The target is a DNA polymerase from Microbacteriaceae, possibly just one domain of it.

Target sequence: MSDEAKSMNESSQELEHRIYAVLGREVKLSSPRSVAEALVDQAGLPLTVRGKRGYRVDSATLEQLQAEHPHEVLDLVLRWRKAKNAERRHSAAPARTVLREAIDYEEIAEIMGVKAQTVRVYAVRDPDFPPVTAMVGRTPLRSRRAVERYLKLREARQGSSGGRPPRPVNAD

Starting nanobody, numbered sequentially along the chain: QVQLQESGGGLVQAGGSLRLSCAASGNTFSIGAMGWYRQAPGKEREFVAGIFKPYTSYADSVKGRFTISRDNAKNTVYLQMNSLKPEDTAVYYCAANLQGGIKMYWGQGTQVTVSS

The two are predicted to dock like this:
Amino acid sequence: MSDEAKSMNESSQELEHRIYAVLGREVKLSSPRSVAEALVDQAGLPLTVRGKRGYRVDSATLEQLQAEHPHEVLDLVLRWRKAKNAERRHSAAPARTVLREAIDYEEIAEIMGVKAQTVRVYAVRDPDFPPVTAMVGRTPLRSRRAVERYLKLREARQGSSGGRPPRPVNAD
Amino acid sequence: QVQLQESGGGLVQAGGSLRLSCAASGNTFSIGAMGWYRQAPGKEREFVAGIFKPYTSYADSVKGRFTISRDNAKNTVYLQMNSLKPEDTAVYYCAANLQGGIKMYWGQGTQVTVSS
């Protein structure tokens, strides 16, 4: 059985095990805090870019760190993330035909390409921002379709369409 | 404190095999991962293979040719190197860390030379 394409791509589980072998401990790779602690404590890497809750370990930060301080574990973590994303996309192919219609601030932020805090500001300040359509516990949810329409309207308002767009109602 | 002593290096023709050994001594109770790194002249030290049972990892350049194993009772790690190539020529260093610790311990290195 020829599996050249499979032999070129390691599963996320295989990559996890390789990371454990290099670090000498098991690490919850889905936890940015756990990854940051392991990179400092076990790999001795000089993390310097900080976010709100400690050192940033996003893929761009790790790519920059790998360029300055090459380490096998950095390559493995980056490969693990690529494998994990590919596995999510593959397993989500049927789920993508049935998109979540009720979405929270984090999902809205992803769609709009902004931080969740920015979405919260829009929810308060922009009268055109989609209304809450459901609550799950204390978490407000909004319609995905409404958010997508809002994003199109927002892009059209960028002032490049032949004159000044109207100001939002609450922009007094 | 942990001391690491490598052995088994030498000169071998391309396609040949060597087996490296690394014995750990001293305060070995807390050893976590053990592994091998190598450094060719004018190049940075690079990872070769690591073991933290039951887990292993190999650099892509040696996967399928090299095998790491560990005898926990002897605190000794082995690197079986098969199908050796001239680009495998380097000083090979044994390394270990302590479980939960930051410090890496290193051996003095053993020369492996693969002639064409």

All structures here are computed rather than measured, and each change in binding reflects how a predictive model rates that variant's interface.

Round 1 tests Tyr55Arg in the nanobody's CDR2, and the variant ranks far worse than the starting design, our first reference. Tyr55 lies against the target's His17, Tyr20 and Ala21 and hydrogen bonds to its Glu26. Arginine could in principle pair with that glutamate, but no reliable complex emerges, suggesting that the aromatic ring matters more.

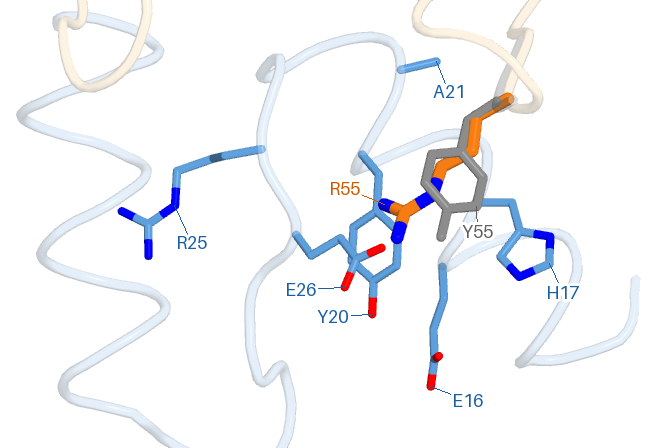
Tyr55Arg overlaid on the earlier pose near target His17, Tyr20 and Glu26, with the old side chain gray, the new one orange and target residues blue. These views use one predicted model apiece and draw its polar contacts as dashes; some don't hold up in repeat predictions, and the text doesn't count them.

Round 2 combines Ala33Asn in CDR1 with Ile102Arg in CDR3, and predicted binding is much weaker. Ala33 only grazes target Ala21, Val22 and Gly24, while Ile102 rests on target Asp41. The model cannot place this variant with confidence, and neither mutation can be blamed individually.

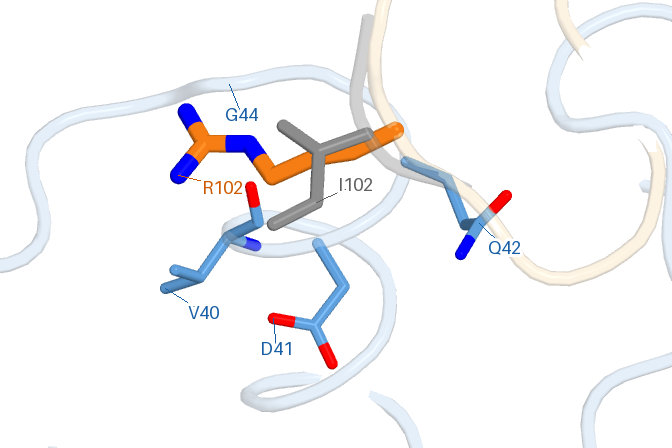
Ile102Arg overlaid on the earlier pose beside target Asp41 and Gln42.

In round 3, Ser57Asp in CDR2 ranks far below the reference. Ser57 sits against the target's helical Arg18 and hydrogen bonds to it. An acid looks like a natural partner, yet the binding mode becomes uncertain. Nanobody Asp60 already pairs with Arg18, so another negative charge may be hard to accommodate.

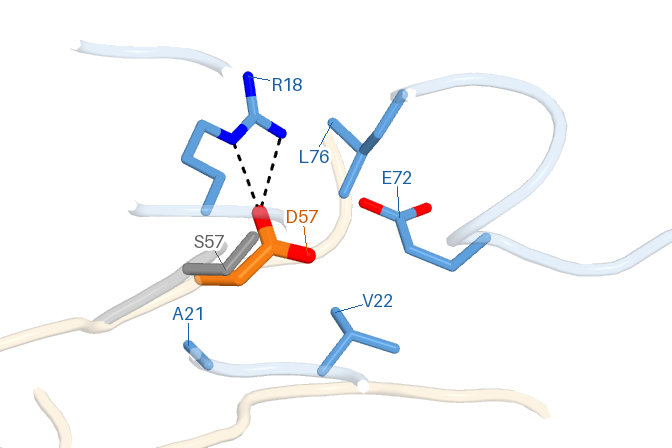
Ser57Asp with target Arg18, Ala21 and Val22.

Round 4 pairs Phe52Trp in CDR2 with Ile102Arg, and the design is predicted to bind more tightly. The larger ring keeps phenylalanine's contacts with target Tyr20, Ala21, Gly24 and Arg25 and extends to Glu26. Arg102 still lies against target Asp41 but adds a salt bridge that isoleucine cannot make. Either change could explain the gain, and both enter the new reference.

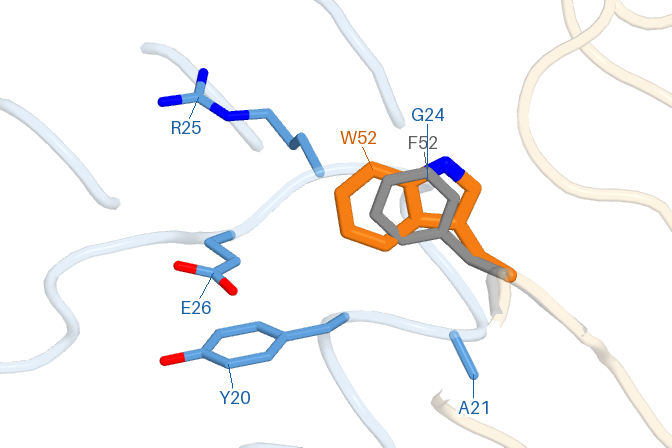
Phe52Trp beside target Tyr20, Ala21, Gly24, Arg25 and Glu26.

With Ser57Ala in round 5, the ranking falls sharply. Alanine lacks the hydroxyl that bonds to target Arg18. No dependable pose is found, hinting that this small polar contact helps position CDR2.

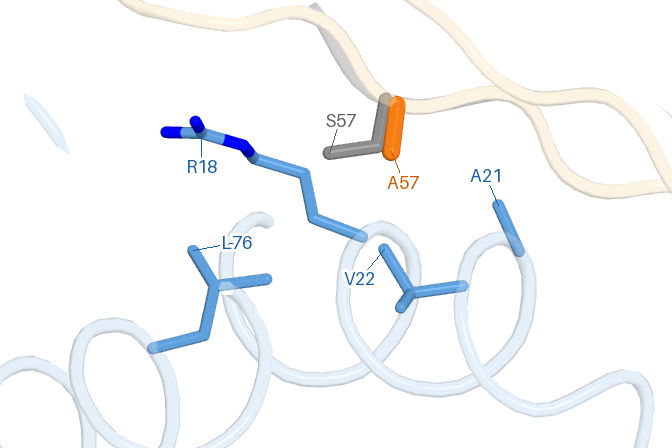
Ser57Ala overlaid on the earlier pose near target Arg18.

Round 6 introduces Ala33Leu, which is expected to bind much more weakly. Ala33 lightly touches the target from Ala21 to Gly24, where a helix ends. Leucine yields no trustworthy complex, perhaps because its branched, nonpolar side chain crowds the backbone there.

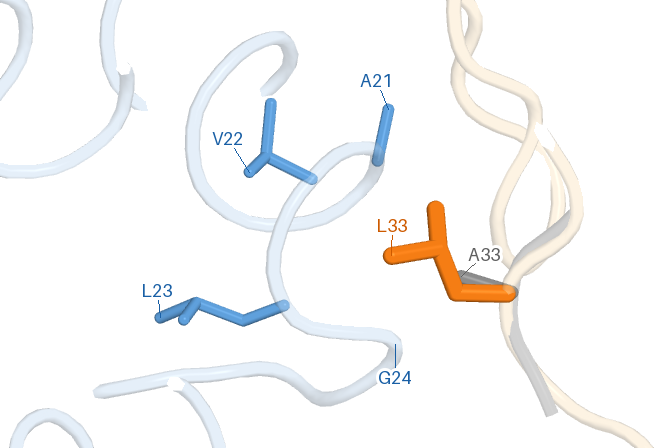
Ala33Leu overlaid on the earlier pose along target Ala21 to Gly24.

Gly50Met, the CDR2 mutation of round 7, also ranks far worse. Gly50 just brushes target Ala21. Methionine might have filled a gap, but the docking becomes uncertain, so there may be little room for a long side chain.

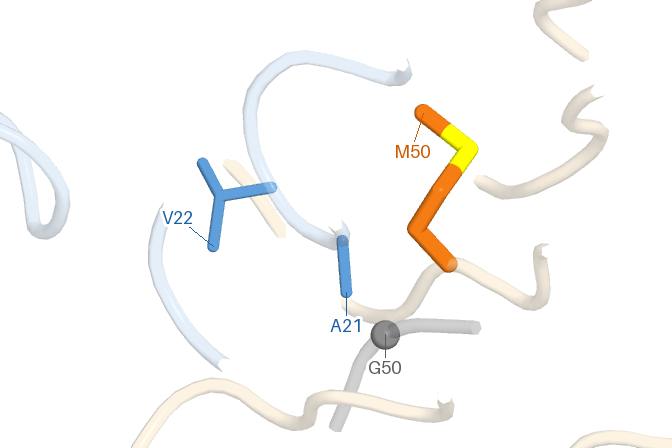
Gly50Met near target Ala21 and Val22.

Round 8 tries Ala33Asn alone, and predicted binding tightens. Where alanine hardly engaged, asparagine hydrogen bonds to the backbone of target Ala21 and Val22 and nestles against Gly24. An amide suits a helix end, where backbone carbonyls often lack partners. The variant becomes the reference despite losing the bond from nanobody Asn97 to the target's Leu23 backbone and the Arg102 salt bridge. It differs from the round 2 variant only by Trp52, so Asn33 and Arg102 together appear to depend on that larger ring.

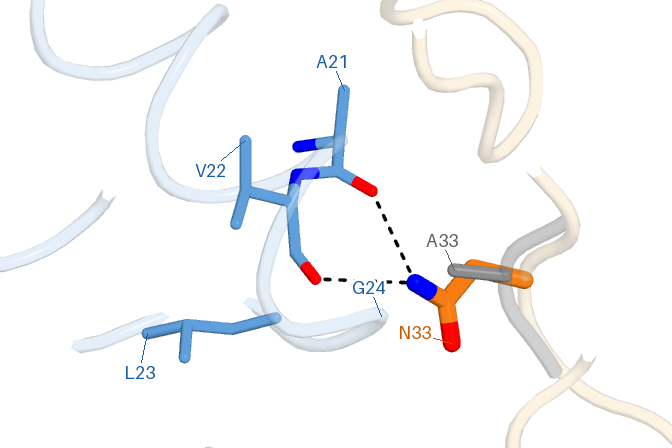
Ala33Asn along target Ala21, Val22, Leu23 and Gly24.

In round 9, Asn33Glu ranks much worse. Glutamate is longer, negatively charged and unable to donate hydrogen bonds to the carbonyls of target Ala21 and Val22. That mismatch may be why no convincing pose remains.

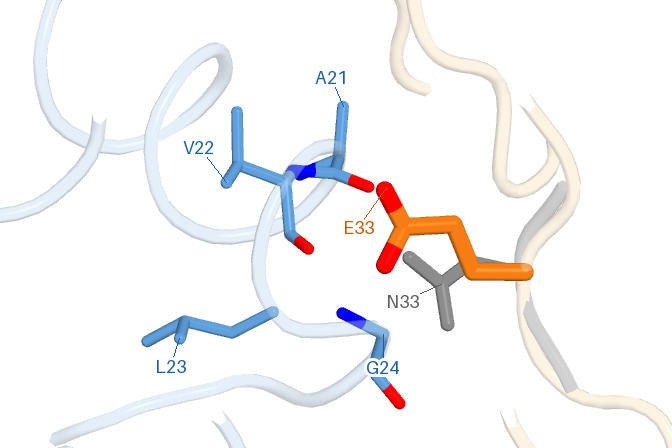
Asn33Glu overlaid on the earlier pose near target Ala21 and Val22.

Round 10 makes Trp52Tyr and Ser57Ala together, giving far weaker predicted binding. One shrinks the ring covering target Tyr20, Ala21 and Gly24 to Glu26, and the other removes the hydroxyl facing Arg18. The complex is unresolved, and since Ser57Ala was already damaging alone, this says little about tyrosine.

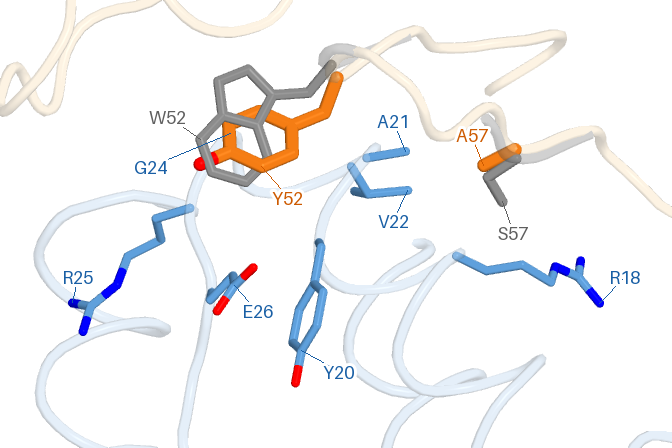
Trp52Tyr and Ser57Ala overlaid on the earlier pose near target Arg18, Tyr20 and Arg25.

Ser57Ala returns in round 11 alongside Gly101Glu in CDR3, and the pair ranks far worse. Ala57 still touches target Arg18 but loses the hydrogen bond. Nanobody Tyr58 and Asp60 also lose their bonds to Arg18, and Trp52 leaves target Ala21. Gly101 skimmed target Asp41 and Gln42, whereas Glu101 skims only Gln42. Arg102 gains salt bridges to target Glu37 and Asp41, which apparently cannot offset the losses around Arg18.

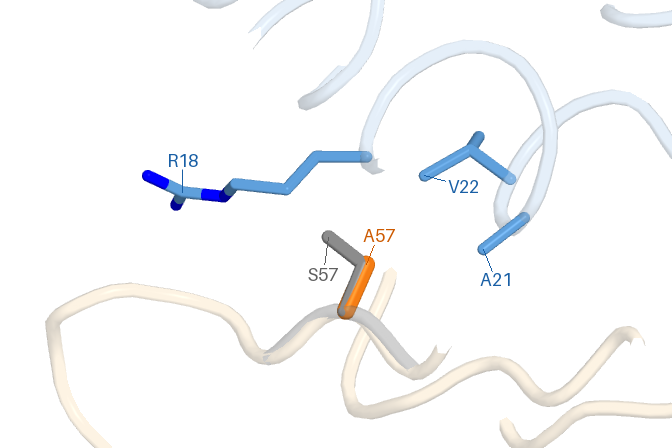
Ser57Ala near target Arg18, with the old binder overlaid on the new pose.

Round 12 places Asn97Trp in CDR3, and the design is predicted to bind far more weakly. Asn97 now makes only glancing contact with target Val22, Leu23 and Gln42. Tryptophan leaves the pose in doubt, possibly because its broad, rigid ring cannot fit between them.

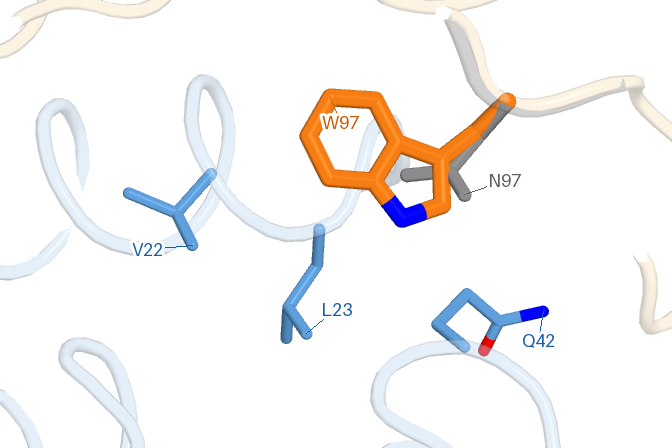
Asn97Trp overlaid on the earlier pose near target Val22, Leu23 and Gln42.

Asn97Arg, in round 13, ranks better. Arginine reaches further than asparagine, hydrogen bonding to the backbone of target Leu23 and Gln42 and lying along Gln42. The salt bridge from Arg102 to target Asp41 also returns. A long, flexible donor seems to suit this gap, and Arg97 joins the reference.

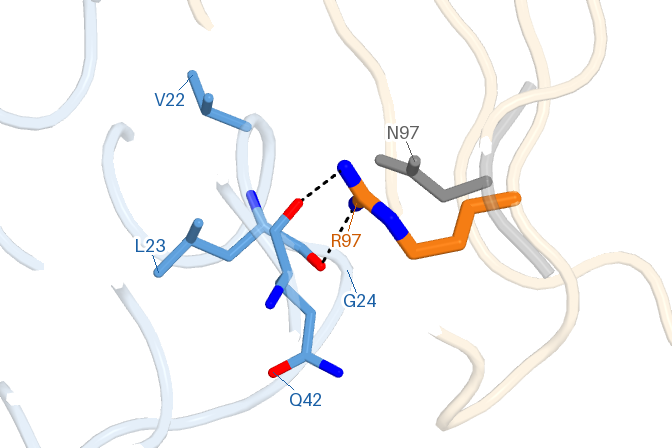
Asn97Arg with target Leu23 and Gln42.

Round 14 brings Ser57Gly and weaker predicted binding. Glycine gives up serine's hydrogen bond and close fit with target Arg18, retaining only faint contact with Arg18 and Ala21. Nanobody Tyr55 recovers a hydrogen bond to target Glu26, but that seems insufficient to compensate.

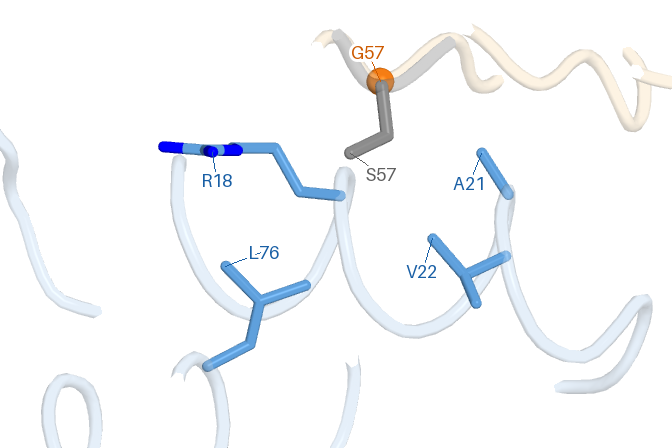
Ser57Gly near target Arg18 and Ala21.

In round 15, Ser57Trp ranks far beneath the reference. A bulky ring replaces the hydroxyl bonded to target Arg18, and no credible complex forms. With aspartate, alanine and glycine also ranking worse, this position appears to need both small size and a neutral hydrogen bonding group.

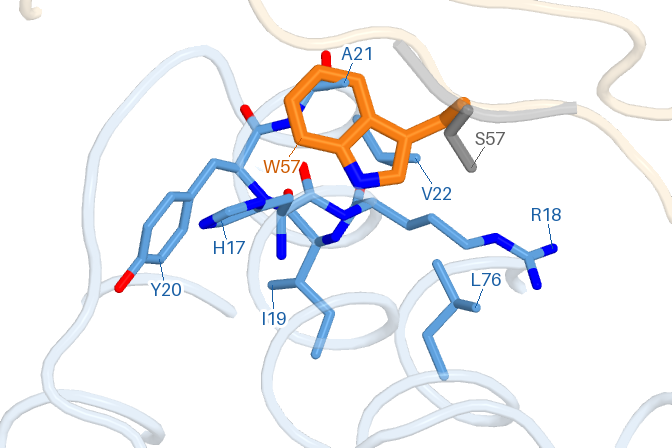
Ser57Trp overlaid on the earlier pose near target Arg18, Ala21 and Val22.

The best design is the round 13 variant, carrying Ala33Asn, Phe52Trp, Asn97Arg and Ile102Arg. It ranks far better than the start, with a confidently predicted interface.

Final sequence: QVQLQESGGGLVQAGGSLRLSCAASGNTFSIGNMGWYRQAPGKEREFVAGIWKPYTSYADSVKGRFTISRDNAKNTVYLQMNSLKPEDTAVYYCAARLQGGRKMYWGQGTQVTVSS

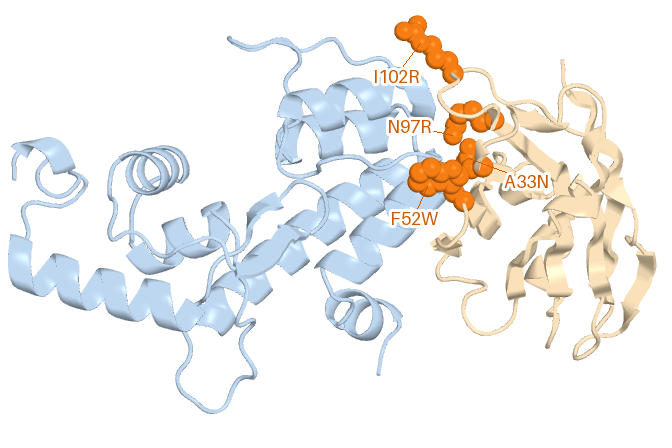
The final complex, with the target pale blue, the nanobody pale orange and mutated side chains as orange spheres.

For this target, the predictions favor a polar network around its Arg18, built from the nanobody's Ser57, Tyr58 backbone and Asp60, which also pairs with target Arg79. They favor aromatic rings nearby, with Trp52 and Tyr55 over target Tyr20 and Ala21. The framework contributes Phe47 against target Val22 and Glu72, and Lys63 opposite target Glu10, though neither is varied here.

The target's exposed backbone is best met by hydrogen bond donors of suitable length: a short amide at nanobody position 33 and arginine at 97. Arg102 complements target Asp41, although its benefit is never isolated. The predictions argue against replacing Ser57, trading Tyr55 for arginine, or putting leucine or glutamate at 33, methionine at 50 or tryptophan at 97.